The target was a bacterial DNA-binding transcriptional regulator of the XRE family, and the sequence used may represent one domain of it.

Target sequence: MPTENKSNGSGRRAKASAGGSEAIYNRIAVLRAERGVSRRALAEALGVHYQTVGYLERGEYSPSLHLAMRIARYFEVPVEVVFSTEPFPRIGQ

The starting binder was a nanobody (VHH) with this sequence: QLQLVESGGGLVQAGGSMRLSCAASRNVVNGWMGWHRQAPGKQRELVAKIFDRYPIYADSVKGRFTISRDNTKNTVYLQMNSLKVEDTAVYYCAAEEFKSGKTYWGQGTQVTVSS

Here is the predicted structure of the unmutated complex.
């Protein structure tokens, strides 16, 4: 059971390790495509296999907090712009 | 092309409030919209910007200013409360388009806070 260490700079999710992965919505594919970045190029930048990027984009693989923060850093946006526990708003709302 | 038109500036007494608006000529779906300001003799600085519903504020305005966005009107708002003489500046609307990496600027609106 991965329980995070409660130290400076570490996020804490007491409930995150209790029942397995929680479903997470993301905009990775949208943001990547808008920058003209291939899945392979993103995978290389993140240090993961390109198939992992495909799983991430489709929501079939929940990233660790650290990986989520690295993805957000890659796009230079806040994590909340890339990932959400709720569906992203429709265009125009 | 993306055009940005600011409105709502003017003269206000210290401690007062003012609301700025910026209308975009098209939707900036994936991107930051917000405000920078430039006081006489100073560099232009970020005041606030918002991507979707996630705002970022300069430390000097946190707690006093609130940025919001109405995507149905392609408009971003800056509610400025507890205004100080130091807030006197030309306020520029900016849109940072995620896709192109390009930044678009409005012509600016003067905000003057008198003591």
């Amino acid at each position: 059971m991965p329980t995070e260490n409660k130290s400076n700079g570490s996020g804490r999710r007491a409930k995150a390790s209790a029942g397995g992965s929680e479903a997470i919505y993301n905009r990775i594919a949208v943001l990547r495509a808008e920058r003209g970045v291939s899945r392979r190029a993103l995978a290389e930048a993140l240090g993961v296999h390109y198939q992992t990027v495909g799983y991430l984009e489709r929501g079939e693989y929940s990233p660790s907090l650290h990986l989520a923060m690295r993805i957000a850093r890659y796009f230079e946006v806040p994590v909340e712009v890339v990932f959400s526990t709720e569906p992203f708003p429709r265009i125009g709302q | 092309q993306l055009q940005l038109v600011e409105s709502g500036g003017g003269l206000v007494q210290a401690g007062g409030s003012m609301r700025l608006s910026c209308a975009a000529s098209r939707n900036v779906v994936n991107g930051w919209m917000g405000w920078h300001r430039q006081a006489p003799g100073k560099q232009r600085e970020l005041v606030a910007k918002i991507f979707d519903r996630y705002p970022i504020y300069a430390d000097s305005v946190k707690g006093r200013f609130t940025i919001s966005r109405d995507n149905t009107k392609n408009t971003v708002y800056l509610q400025m409360n507890s205004l100080k003489v130091e807030d006197t500046a030309v306020y520029y609307c900016a849109a940072e388009e995620f896709k192109s990496g390009k930044t678009y600027w409005g012509q600016g609106t003067q905000v003057t806070v008198s003591s």

The site on the target comprised the helical residues L31, E34, R35, F75, E80 and V81 and the loop residues R27, E76, V77, P78, I91 and G92, a mix of nonpolar and charged groups. Numbering is sequential along each chain and does not follow an antibody scheme.

Each candidate was made from the best design so far, called the parent, and compared with it. Every structure and every effect on binding described here was estimated by computation, and none was measured.

## Candidate 1: D52E

D52E in CDR2 was predicted to weaken binding. In the parent, binder D52 formed a salt bridge with target R27. Glutamate kept the charge and added one methylene, but the candidate could not be placed reliably on the target. Charge alone was apparently not sufficient in this parent.

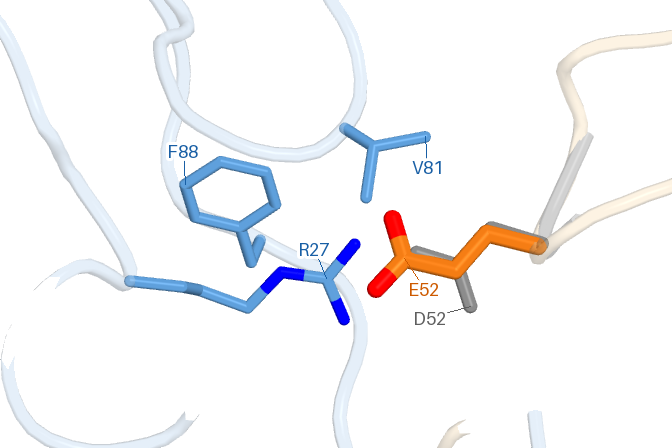
D52E is overlaid on the parent's pose near target R27, V81 and F88, with the old side chain gray, the new one orange and target residues blue. Here and below, any dashes link polar atoms that lie close in one sampled model; the text goes by what most predictions agree on, which may be fewer bonds.

## Candidate 2: N30D and F98E

Predicted affinity was much lower with N30D in CDR1 and F98E in CDR3. Binder N30 had rested against target E34, while binder F98 had contacted target L31, E34, R35, F75 and V77 and made a backbone hydrogen bond to R35. No dependable pose emerged. Both mutations put negative charge near target E34, and F98E also removed a well-packed ring, so either could have been responsible.

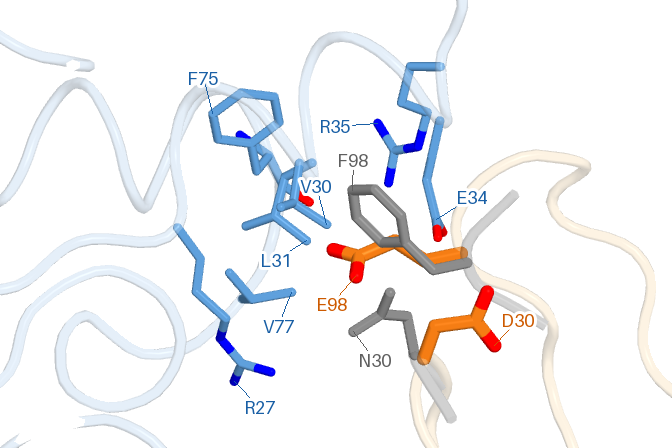
F98E and N30D are overlaid on the parent's pose near target L31, E34, R35, F75 and V77.

## Candidate 3: Y54R and K99L

Y54R in CDR2 with K99L in CDR3 was expected to reduce affinity sharply. Binder Y54 had lain against target P78 and E80, and binder K99 against target E34. The new binding mode was uncertain. Arginine could in principle pair with E80, but the loss of an aromatic ring, of the positive charge near E34, or of both may have mattered more.

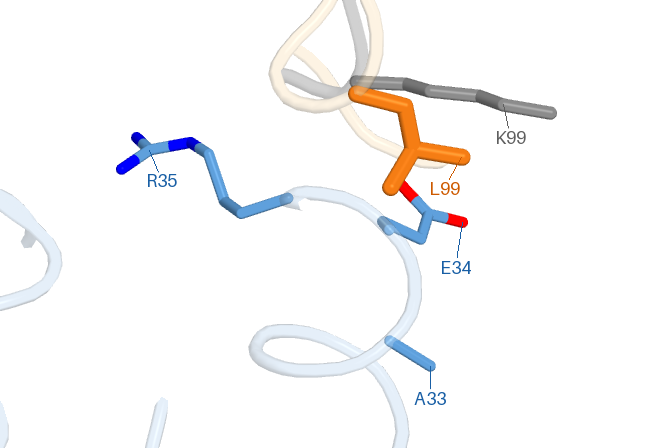
K99L is superimposed on the parent's pose beside target A33, E34 and R35.

## Candidate 4: F51Y and Y54F

The candidate carrying F51Y and Y54F, both in CDR2, was predicted to bind far worse. Binder F51 had packed against target V77 and V81, and binder Y54 against target P78 and E80. The mutations in effect moved a hydroxyl from one ring to the other, and left the pose unresolved. A polar group facing two valines could be costly, although this pair did not isolate that effect.

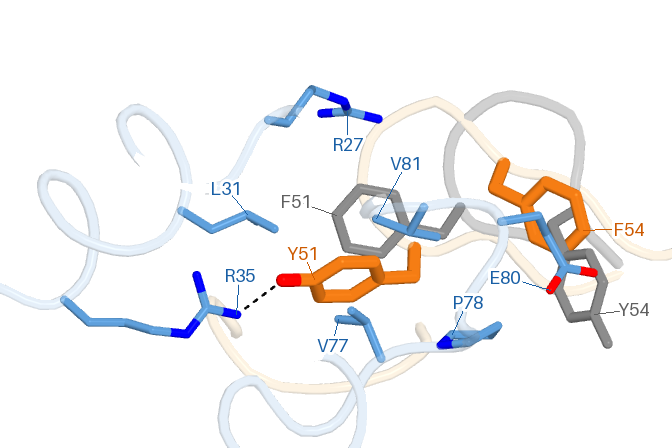
F51Y and Y54F are shown with target V77, P78, E80 and V81.

## Candidate 5: W32I

W32I in CDR1 was predicted to weaken binding greatly. Binder W32 had covered target P78, and no reliable contacts could be assigned to the isoleucine. Proline rings pack well on aromatic faces, which a smaller, branched side chain probably could not imitate.

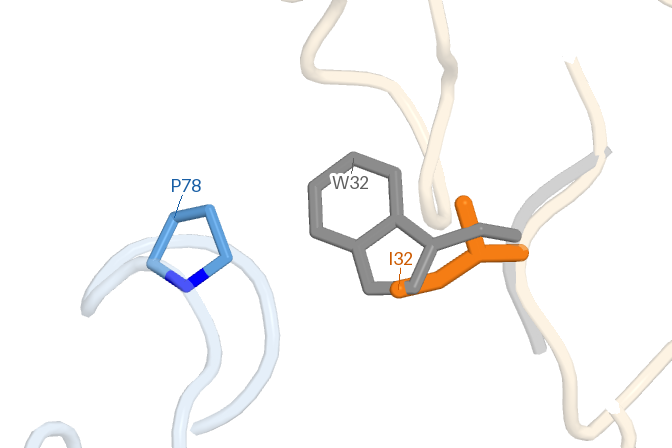
W32I is overlaid on the parent's pose next to target P78.

## Candidate 6: F98I and K99H

The CDR3 pair F98I and K99H was inferior by the score. Binder F98 had sat among target L31, E34, R35, F75 and V77, with binder K99 alongside E34. The candidate had no well-defined pose. Isoleucine remained hydrophobic but may have filled the space less completely, and histidine gave up most of the lysine's charge.

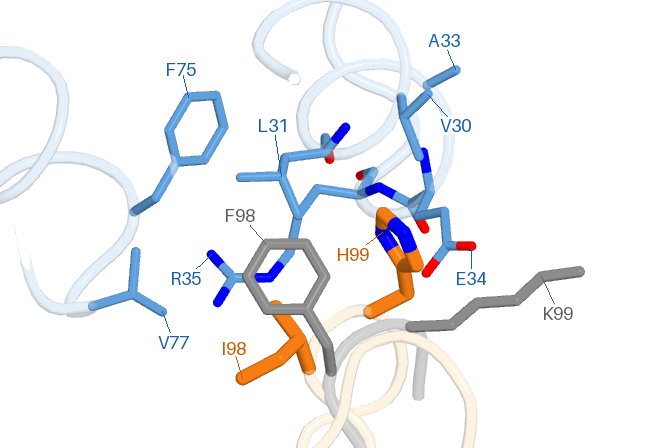
F98I and K99H are laid onto the parent's pose near target L31, E34, R35, F75 and V77.

## Candidate 7: N30Y and Y54R

With N30Y and Y54R, predicted affinity was far lower. Binder N30 had touched target E34, and binder Y54 target P78 and E80, but their replacements could not be located with confidence. This was the second large drop involving Y54R, which cast suspicion on the arginine and left the effect of Y30 unknown.

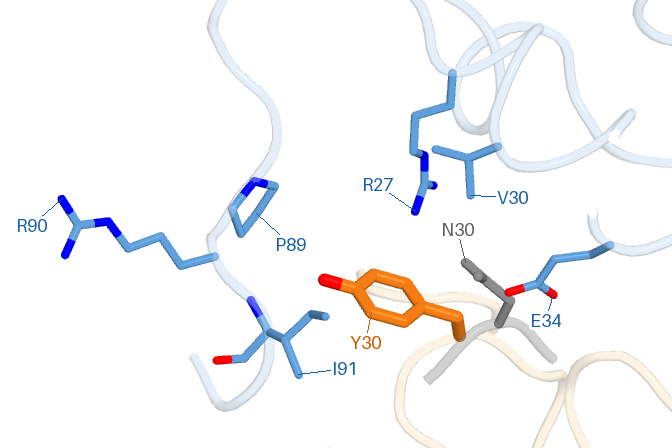
N30Y is overlaid on the parent's pose near target R27, V30, E34 and I91.

## Candidate 8: K99H

K99H alone was expected to reduce affinity. Binder K99 had lain against target E34, and the histidine variant gave no trustworthy pose. Histidine is shorter and mostly uncharged at neutral pH, so it may have complemented the glutamate less well. This mutation could also account for at least part of the drop in candidate 6.

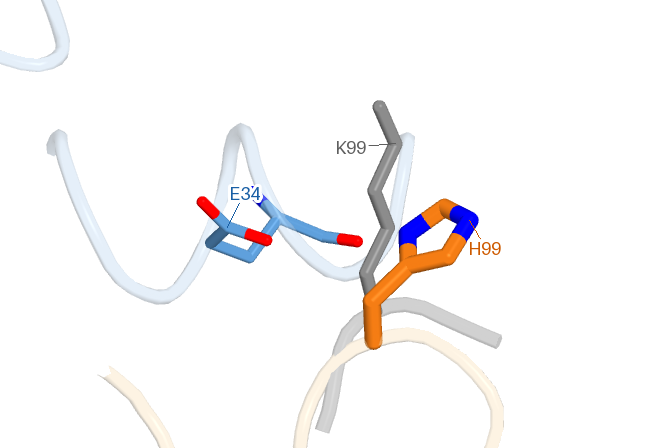
K99H is shown beside target E34.

## Candidate 9: N27Q

The candidate with N27Q in CDR1 was predicted to bind worse. Binder N27 had only grazed target G92, and the complex with the longer amide was poorly defined. So marginal a contact did not explain the result.

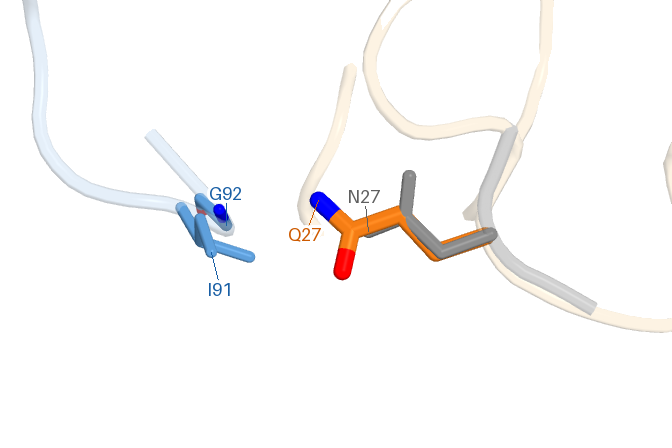
N27Q is superimposed on the parent's pose near target I91 and G92.

## Candidate 10: K99L

K99L on its own was predicted to weaken binding. Leucine offered nonpolar bulk where the lysine had met target E34, but its contacts could not be established. Together with K99H, this suggested that a long, positively charged side chain suited the acidic neighbor, even though no salt bridge was modelled there.

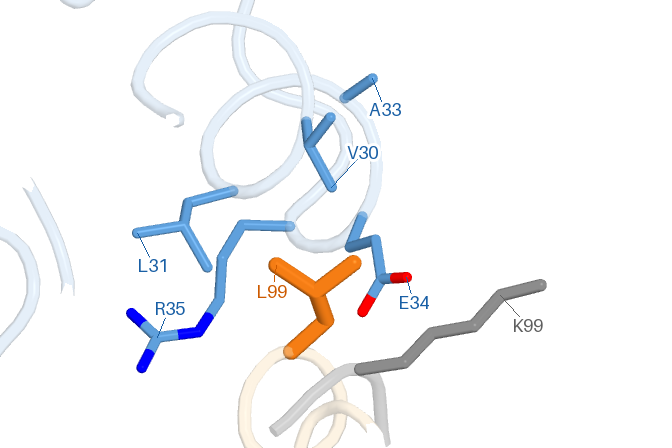
K99L is overlaid on the parent's pose near target V30, L31, A33, E34 and R35.

## Candidate 11: N27G

N27G was inferior by the score. It removed the binder side chain that had brushed target G92, and no reliable pose was found. The contacts again offered little explanation. Because both lengthening and removing the side chain were unfavorable, asparagine may have helped to shape CDR1.

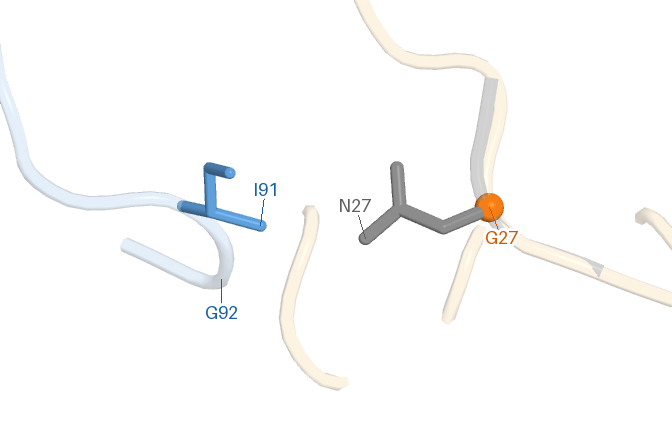
N27G is laid onto the parent's pose near target I91 and G92.

## Candidate 12: N30F and Y54F

N30F with Y54F was predicted to strengthen binding. Whereas binder N30 had contacted only target E34, F30 packed against target R27, V30, L31, E34 and I91. At binder position 54, the ring's contacts shifted from target P78 and E80 to E80 and V81.

The broader nonpolar packing of F30 was a plausible source of the gain, but neither mutation was tested alone. Y54F was at least compatible with an improved design, which pointed toward F51Y as the likelier problem in candidate 4. Both mutations were carried forward in the new parent.

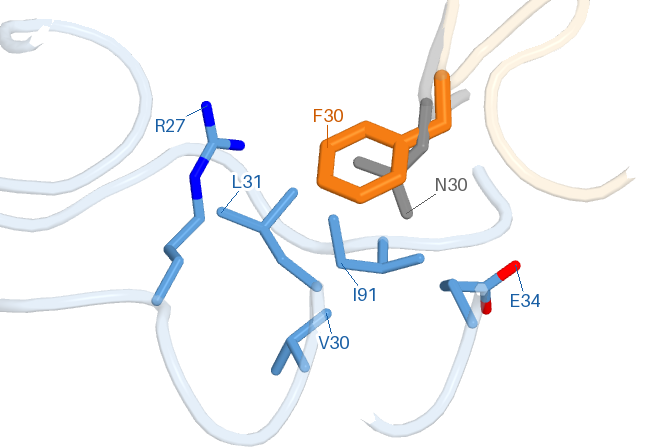
N30F is shown with target R27, V30, L31, E34 and I91.

## Candidate 13: V29K and D52N

Predicted affinity was much lower with V29K in CDR1 and D52N in CDR2. In this parent, binder V29 made only glancing contact with target G92, and binder D52 retained its salt bridge to target R27. The candidate's pose was uncertain. Neutral asparagine could not preserve the ion pair, and lysine added charge near a largely nonpolar stretch of target loop, so both may have contributed.

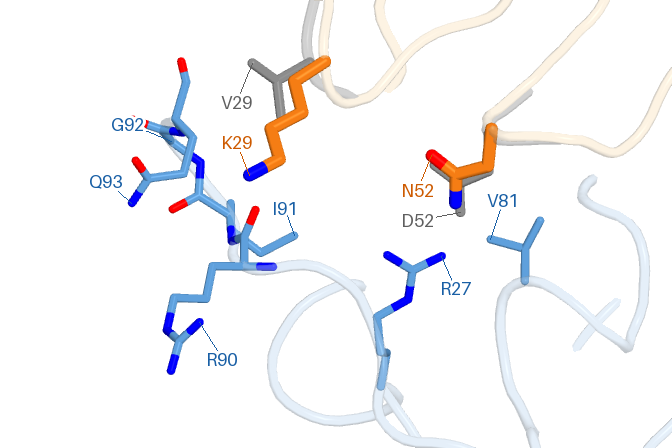
D52N and V29K are overlaid on the parent's pose near target R27, V81, R90, I91 and G92.

## Candidate 14: F51V

F51V was expected to reduce affinity substantially. The ring of binder F51 had spanned target V77 and V81, and the valine variant could not be positioned reliably. Valine is also hydrophobic but was probably too short to cover both residues. With candidate 4, this suggested a preference for a large side chain without a polar tip.

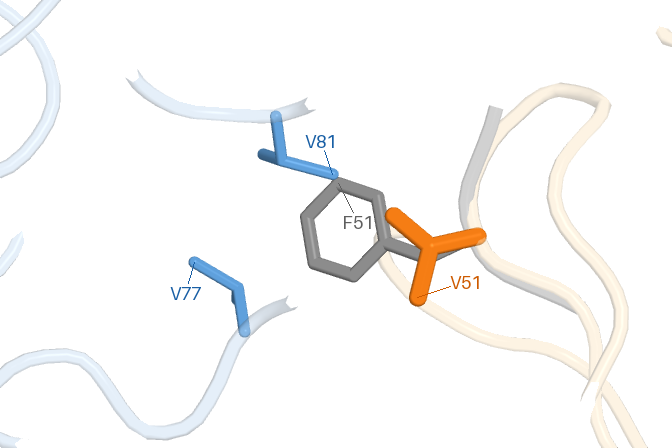
F51V is superimposed on the parent's pose beside target V77 and V81.

## Candidate 15: D52E

D52E, now made in the parent carrying F30 and F54, was expected to enhance affinity greatly. Binder E52 formed a salt bridge with target R27, as D52 had, and the contact changes lay elsewhere. Binder W32 gained a hydrogen bond to the backbone of target E76 and packing against V77, while binder F51 gained contact with target P78. Binder F30 lost its contacts with target V30 and E34.

The longer acid may have let the nanobody settle against the target's E76 to P78 loop while still reaching R27. The same mutation had been unfavorable in candidate 1, so its benefit appeared to depend on F30, F54 or both. This candidate became the parent.

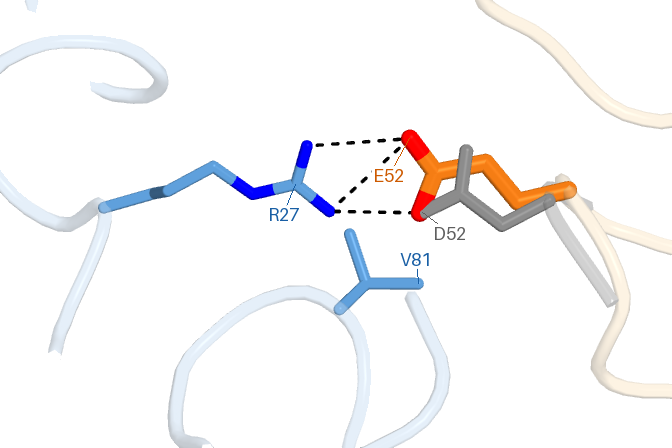
D52E is shown with target R27 and V81.

## Candidate 16: W32L

The W32L candidate was predicted to bind much worse. Binder W32 had packed against target V77 and P78 and hydrogen-bonded to the backbone of E76. No dependable pose was obtained with leucine, which lacks both the broad ring and its NH donor. As with W32I, an aliphatic side chain seemed a poor substitute for the indole.

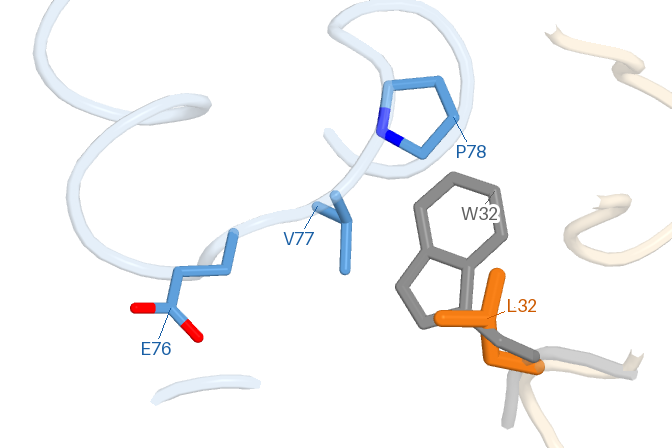
W32L is overlaid on the parent's pose near target E76, V77 and P78.

## Candidate 17: F98Y

F98Y was far inferior by the score. Binder F98 had remained nestled among target L31, E34, R35, F75 and V77, whereas the tyrosine variant had no clear placement. The added hydroxyl may have lacked room or a hydrogen-bonding partner. A close fit to phenylalanine would also be consistent with the earlier candidates containing F98E and F98I.

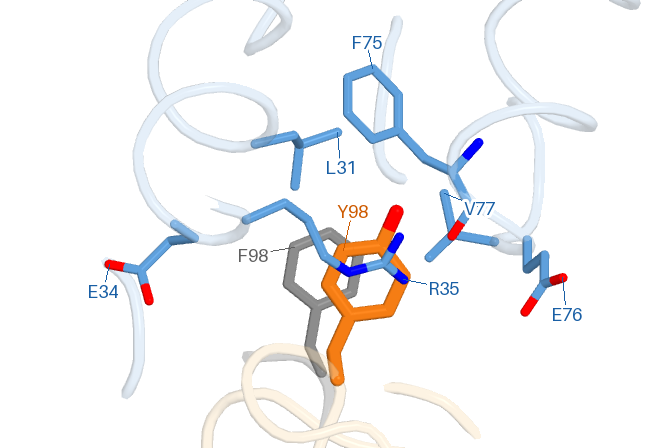
F98Y is laid onto the parent's pose among target L31, E34, R35, F75, E76 and V77.

## Candidate 18: E52I

E52I was predicted to weaken binding severely. Binder E52 had paired with target R27, and the isoleucine's contacts could not be determined. A nonpolar side chain cannot form that salt bridge, and it probably left the arginine without a compensating charge at the interface.

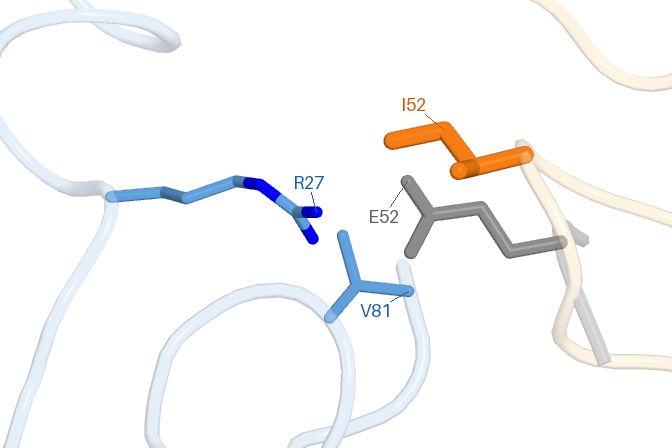
E52I is overlaid on the parent's pose near target R27 and V81.

## Final design and interface preferences

Candidate 15 was the best design overall. It carried N30F, D52E and Y54F and was predicted to bind far better than the starting nanobody, although its interface was modelled with only moderate confidence.

Final sequence: QLQLVESGGGLVQAGGSMRLSCAASRNVVFGWMGWHRQAPGKQRELVAKIFERFPIYADSVKGRFTISRDNTKNTVYLQMNSLKVEDTAVYYCAAEEFKSGKTYWGQGTQVTVSS

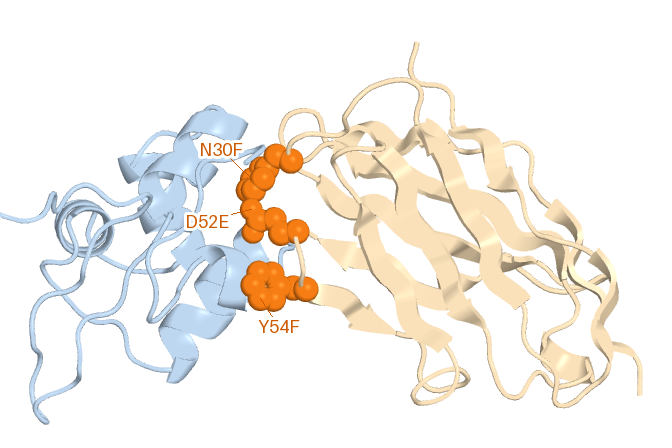
The whole final complex is shown with the target pale blue, the binder pale orange and the side chains that differ from the start as orange spheres.

The predictions favored a binder that covered the target's nonpolar patches with aromatic rings. Binder F98 lay among target L31, E34, R35, F75 and V77, with a backbone hydrogen bond to R35. Binder W32 covered target V77 and P78 and hydrogen-bonded to the E76 backbone, and binder F51 spanned target V77, P78 and V81. Two further phenylalanines were favored as a pair: binder F30 against target L31 and I91, and binder F54 against target P78, E80 and V81.

Beside these rings, the predictions favored an acid at binder position 52 to pair with target R27. Aspartate was preferred in the starting design and glutamate once F30 and F54 were present, so a rejected mutation was worth revisiting after the interface changed. Binder K99 and N27 were preferred to the replacements tried, and binder V29 remained against target I91 and G92. Binder E96 lay close to target E76, a possible repulsion that went untested.

The predictions argued against aliphatic replacements at binder positions 32 and 51, a hydroxyl on the ring at 98, and loss of the charge at 52. Lysine at 29, aspartate or tyrosine at 30, tyrosine at 51, arginine at 54, and glutamate or isoleucine at 98 appeared only in unfavorable double mutants, so the case for avoiding each was less direct.